# Nanobody variants against UPF0102 protein DDZ73_16365

The target is UPF0102 protein DDZ73_16365, from Pseudomonadota.

Target sequence: MKRRPPGSHHWSEDIAAEFLQRQGLVLLLRNYRSRTGEIDLIMIDGQTLVFIEVKQRRDSQFGRPEEAVSRAKQAKLRRTAASYLQRHDRLQSRPCRFDVVAITGSPHAPDCRWIQNAFH

Starting nanobody, numbered sequentially along the chain: EVQLVESGGGLVQPGGSLRLSCAASGFTFSWGVMSWVRQAPGKGLEWIGRIYLGGYTEYNPSLQSLVTISRDNSKNTLYLQMNSLRAEDTATYYCARAGDDTDGPAYWGQGTTVTVSS

Here is the predicted structure of the unmutated complex.
Amino acid sequence: MKRRPPGSHHWSEDIAAEFLQRQGLVLLLRNYRSRTGEIDLIMIDGQTLVFIEVKQRRDSQFGRPEEAVSRAKQAKLRRTAASYLQRHDRLQSRPCRFDVVAITGSPHAPDCRWIQNAFH
Amino acid sequence: EVQLVESGGGLVQPGGSLRLSCAASGFTFSWGVMSWVRQAPGKGLEWIGRIYLGGYTEYNPSLQSLVTISRDNSKNTLYLQMNSLRAEDTATYYCARAGDDTDGPAYWGQGTTVTVSS
């Protein structure tokens, strides 16, 4: 069975996963892919199934808010999450939410901002 | 190449306990969703349960009180603890890894045989 290529996840995803686990979330899966798209992290927060988009940003002083997820990306994430739920009937009854983790800095000195319920 | 090698099977008395191990190689174990499946003589496959990356588990409801799945990512090893064994638990036990984008087993070990003598 083929694994994802060695460059398929970013160090920021590792940082985000570790950060969220320290907040009490339990990691289910990384880099879930379907025909409709991919989800960076899938985790459980108590009874809630959480689909997480990890965004890497350079600097928060200029440009668009780095935490925002475009409406097109939101739609893609919703379709991909639906695909995941269709395959995992034991998880379908859980409440779900979409979070964003924005990462700046370097692997040695990262700064994480966690936006719960970033969109519906 | 993905390799899964089960061990720890053997003869056990009714009421006894046994821990099976599955040594994994050829993939990043900490990224694998892992499962245990068994096959009793003359029977079909029976799913026991699965364990996700962070340790969340799901079990076959009929076996939930008898088994515990755990993993040690530092040793690339999956475990199945079985308690209160009965003759009906005699089977070949397989560990399996889910595919990249699927929740079903895609890679299988050769199995280890557990015999519960009455």

All structures and binding outcomes here come from computed models of the complex, not from measurements.

## 1. W31D/G32Y/G54S

Problem: Does W31D/G32Y/G54S bind more tightly or more loosely than the starting nanobody, our first baseline?

Solution: Far more loosely, in the prediction. In the baseline, W31 of CDR1 rests against target H9, R30 and N31, G32 has no lasting contact, and G54 of CDR2 shares a backbone hydrogen bond with target L27. The variant cannot be placed reliably, and no single swap can be blamed.

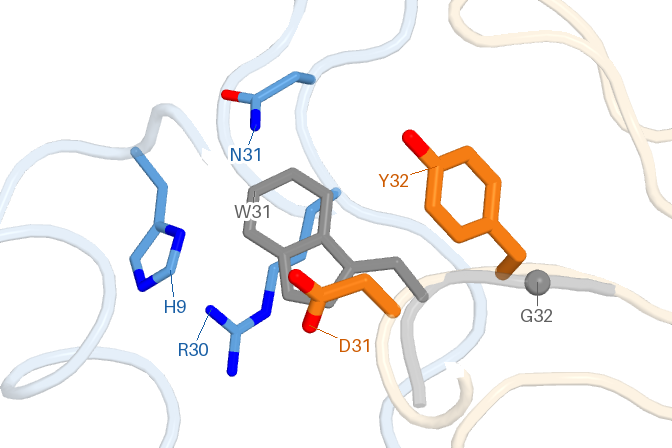
W31D and G32Y near target H9, R30 and N31, with old side chains gray, new ones orange and target residues blue. In every panel, a dashed line is a polar contact in that particular model; the text follows the consensus of the predictions, so the two can differ.

## 2. D103T/Y107M

Problem: Does D103T/Y107M, in CDR3, tend to improve or spoil binding?

Solution: It is predicted to do neither, so the baseline stays. The binder loses D103's contact with target H88 and Y107's faint touch on target M1. The pose also shifts, which may compensate.

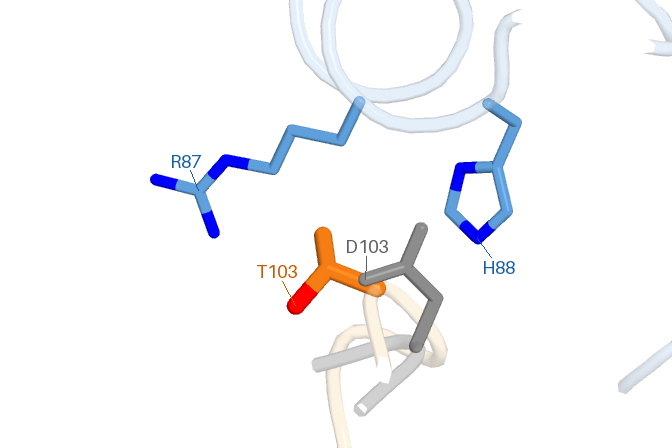
D103T beside target R87 and H88.

## 3. V33W/L53I/D100N

Problem: Would I regret ordering V33W/L53I/D100N, with one swap in each CDR?

Solution: Probably; predicted binding gets much worse. Baseline L53 lies along target L27 to R30, hydrogen bonding through its backbone to L28, while V33 grazes target L28 and L29 and D100 meets target M1. No dependable pose emerges for the variant. Bulky tryptophan or β-branched isoleucine may fit this strand poorly, but neither is tested alone.

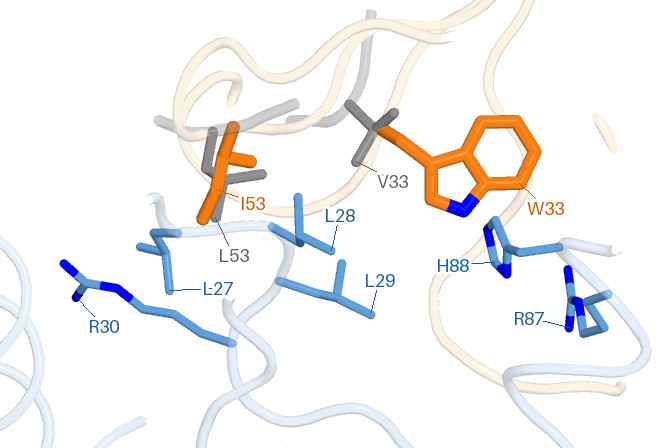
L53I and V33W with target L27 to R30, R87 and H88.

## 4. G26E

Problem: Where does G26E, in CDR1, stand relative to the baseline?

Solution: Far behind in predicted binding. G26 has no steady target partner and the variant's placement is uncertain, so contacts do not explain the loss. Glycine may allow a loop shape that glutamate disfavors.

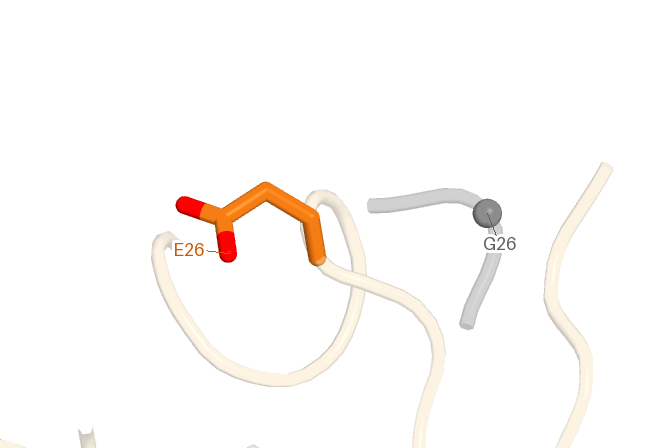
G26E laid onto the baseline pose, with no target residue close enough to draw.

## 5. T28W/W31Y

Problem: Would T28W/W31Y, in CDR1, disrupt binding?

Solution: Yes, modelled binding is badly disrupted. The binder's T28 has no regular contact to lose, whereas W31 lies against target H9, R30 and N31. The variant has no trustworthy pose, and either the smaller ring at 31 or the added bulk at 28 could be responsible.

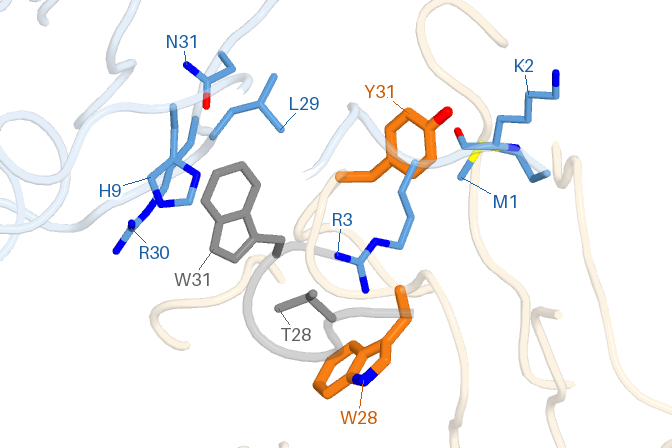
W31Y and T28W laid onto the baseline pose, near target M1 to R3, H9 and L29 to N31.

## 6. W31D

Problem: Does W31D alone make binding tighter or looser?

Solution: Looser, by prediction. A small carboxylate probably cannot replace tryptophan's broad surface against target H9, R30 and N31, though the new contacts are too uncertain to read. The loss is milder than in variant 1, suggesting that G32Y, G54S or both add harm there.

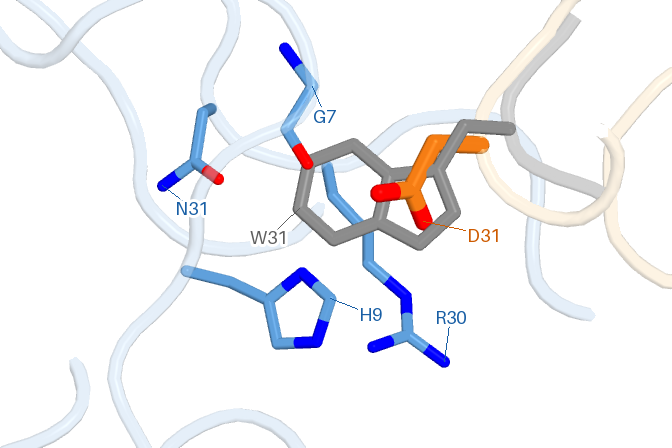
W31D with target G7, H9, R30 and N31.

## 7. G32Y/Y56F/D103E

Problem: Does G32Y/Y56F/D103E improve binding or spoil it?

Solution: It improves predicted binding and becomes the baseline. In CDR2, Y56 touches target L28 and I44 and hydrogen bonds to target R94; F56 gives up that bond and nestles against target L28, L91 and R94. In CDR3, E103 keeps D103's contact with target H88, reaches target L29, and hydrogen bonds to target Y84 and H88. Binder position 32 still has no steady partner.

Phenylalanine plausibly suits the largely nonpolar patch, and glutamate's extra methylene may bring polar partners within reach, but the swaps cannot be credited separately.

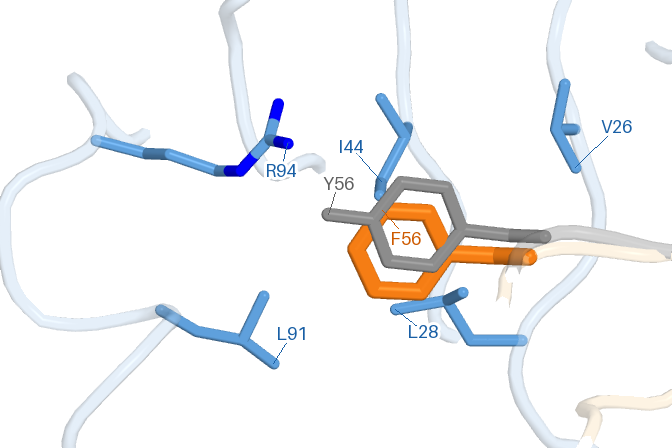
Y56F among target V26, L28, I44, L91 and R94.

## 8. G104D

Problem: Is G104D, in CDR3, a swap I would regret ordering?

Solution: No, computed binding improves, and the swap joins the baseline. Where glycine makes no lasting contact, D104 forms a salt bridge with target R87, a likely source of the gain. Binder D101 also settles against target N31.

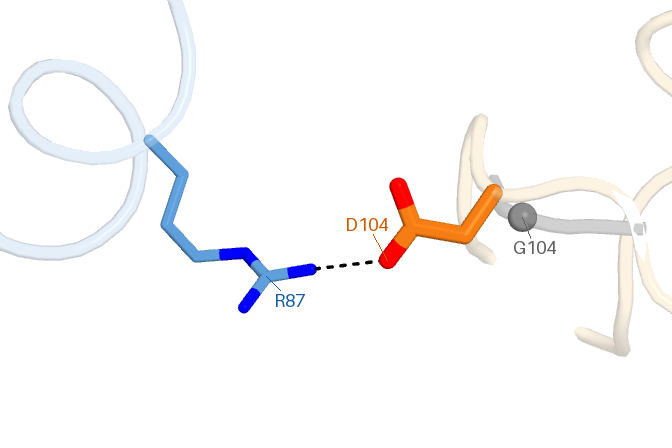
G104D beside target R87.

## 9. Y52E

Problem: Where does Y52E, in CDR2, stand against the baseline?

Solution: Far behind, according to the prediction. Y52 leans on target L28, and with glutamate the binder finds no convincing pose. Putting a charge where an aromatic ring covers a leucine probably sacrifices hydrophobic packing and adds a desolvation cost.

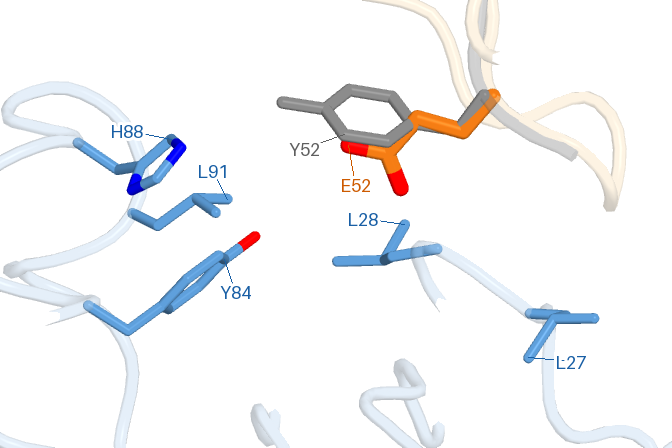
Y52E laid onto the baseline pose, with target L27, L28, Y84, H88 and L91.

## 10. E103N

Problem: Would E103N, in CDR3, disrupt binding?

Solution: Yes, severely, in the model. N103 still touches and hydrogen bonds to target H88, but loses E103's contact with target L29 and its bond to target Y84. Elsewhere, binder D101 trades target N31 and R33 for a salt bridge to R3, and binder L53 gains contact with target L28 and L29. Glutamate's reach, perhaps with its charge, appears important.

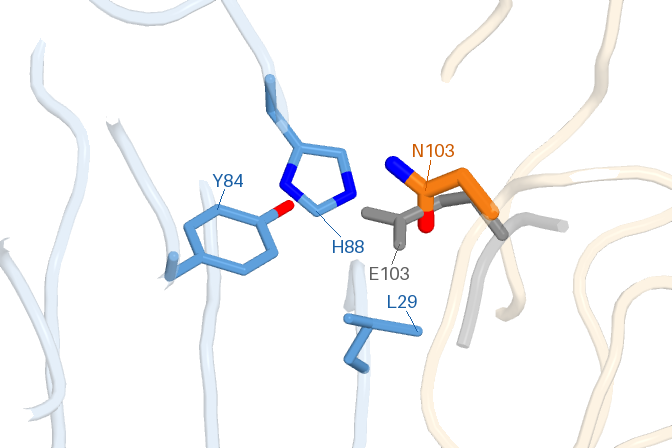
E103N with target L29, Y84 and H88.

## 11. W31D/F56Y

Problem: Does W31D/F56Y bind more tightly or more loosely than the baseline?

Solution: It is expected to bind more loosely. W31 only brushes target P6 in this baseline, whereas D31 forms a salt bridge with target R30. Y56 retains F56's packing on target L28, I44 and L91 but loses R94. Either swap could be costly, and the new salt bridge is not enough to prevent the loss.

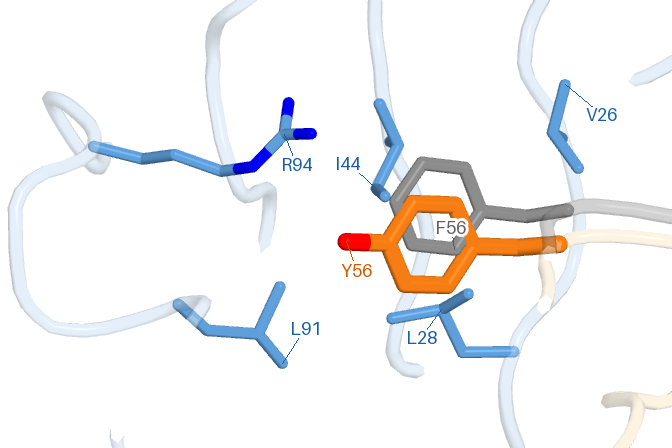
F56Y among target V26, L28, I44, L91 and R94.

## 12. D101G/T102N

Problem: Does D101G/T102N, in CDR3, tend to help or harm binding?

Solution: It helps predicted binding greatly, and both swaps enter the baseline. D101's packing on target N31 and salt bridge with target R33 give way to G101's light contact with target L29 to Y32. Binder position 102 grazes target L29 before and after.

Binder L53 gains packing on target L28 and L29, but it does so in variant 10 too, so contacts alone do not explain the gain. The new pair may let the loop sit with less strain.

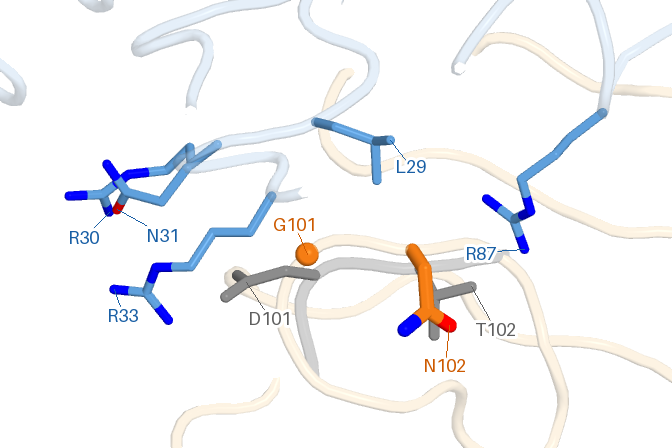
D101G and T102N near target L29, R30, N31, R33 and R87.

## 13. W31D/D104G

Problem: Would I be sorry to have ordered W31D/D104G?

Solution: Probably; modelled binding falls sharply. D31 turns W31's faint contact with target R30 into a salt bridge, while G104 loses the one with target R87. Both swaps may contribute, given their separate tests in variants 6 and 8.

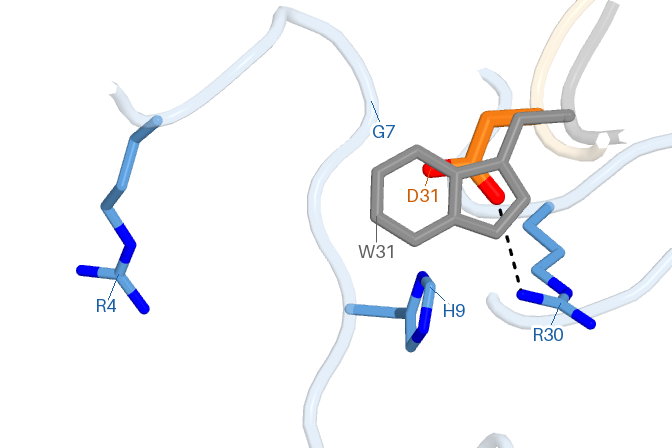
W31D with target R4, G7, H9 and R30.

## 14. W31R

Problem: Where does W31R, in CDR1, stand relative to the baseline?

Solution: Level with it in predicted binding, so W31 stays. Tryptophan only skims target R30; arginine forms a salt bridge with target D14 but brings its positive charge close to that same R30. Attraction and repulsion may roughly cancel.

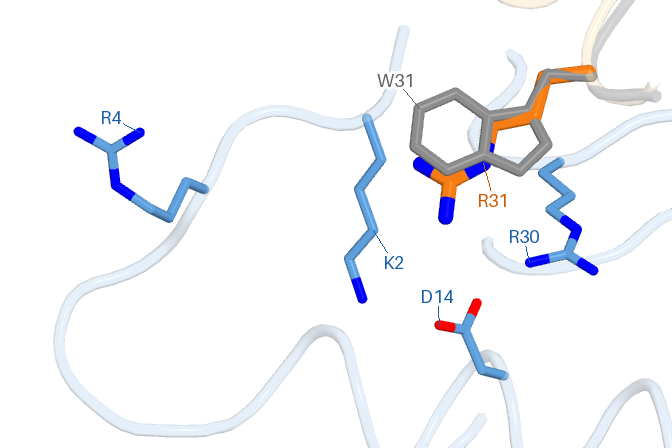
W31R with target K2, R4, D14 and R30.

## 15. L53S/G54F/E103D

Problem: Would L53S/G54F/E103D disrupt binding?

Solution: Yes, the predicted loss is large. In CDR2, S53 loses leucine's packing along target L27 to R30, and F54 touches target Q21 and L27 but lacks glycine's backbone bond to L27. In CDR3, D103 keeps target H88 and gains contact with L29 and a salt bridge to R87, yet loses the bond to target Y84. The new contacts seem a poor trade, though each swap's share is unknown.

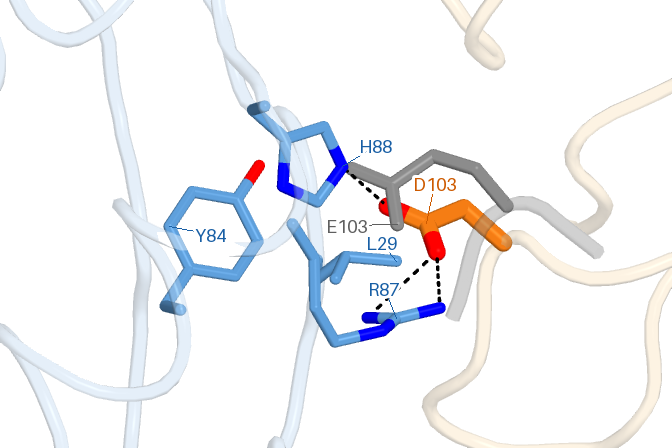
E103D with target L29, Y84, R87 and H88.

## 16. L53F/F56Y/Y59N

Problem: Does L53F/F56Y/Y59N, all in CDR2, bind more tightly or more loosely?

Solution: Much more loosely, as computed. Baseline L53 covers target L27 to R30, F56 sits on target L28, I44 and R94, and Y59 has a backbone hydrogen bond with target R90. The variant has no reliable placement. Phenylalanine at 53 may crowd the strand, but the other swaps could also matter.

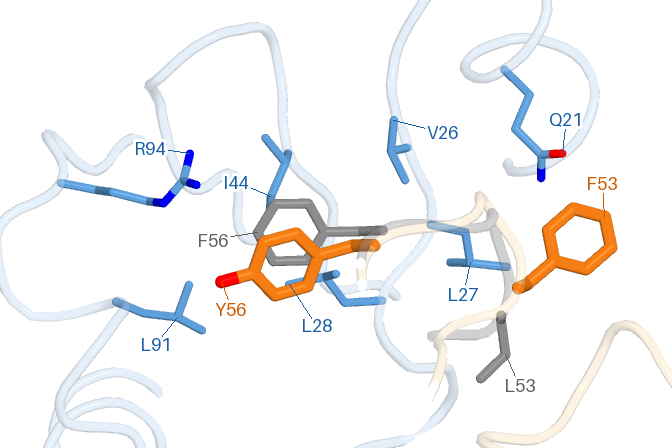
F56Y and L53F with target Q21, V26 to L28, I44, L91 and R94.

## What this target wants

Variant 12 is the best overall, with predicted binding far ahead of the start and a confidently modelled interface. It carries G32Y/Y56F/D101G/T102N/D103E/G104D.

Final sequence: EVQLVESGGGLVQPGGSLRLSCAASGFTFSWYVMSWVRQAPGKGLEWIGRIYLGGFTEYNPSLQSLVTISRDNSKNTLYLQMNSLRAEDTATYYCARAGDGNEDPAYWGQGTTVTVSS

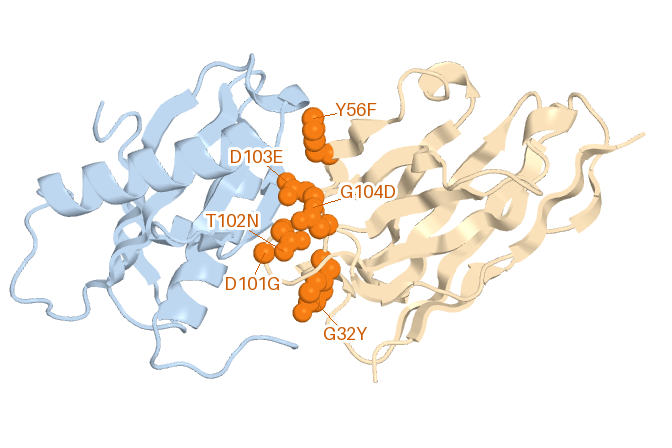
The final complex, with the target pale blue, the binder pale orange and side chains that differ from the start as orange spheres.

In CDR2, the predictions favor hydrophobic cover for the target strand around L28: an aromatic Y52, leucine at 53 and phenylalanine at 56. Backbone hydrogen bonds link binder G54 to target L27 and binder Y59 to target R90. Of these positions, only 52 is tested alone.

In CDR3, they favor glutamate at 103, long enough to reach both target Y84 and H88, and aspartate at 104, opposite target R87. The pair G101 and N102 is strongly preferred, even at the cost of a salt bridge.

The predictions argue against glutamate at binder positions 26 and 52, aspartate at 31 (where arginine is tolerated) and asparagine at 103. Every combination that replaces L53 or G54 also fares badly. An extra salt bridge is no guarantee of better predicted binding, so preserve the strand packing and the E103 and D104 contacts first.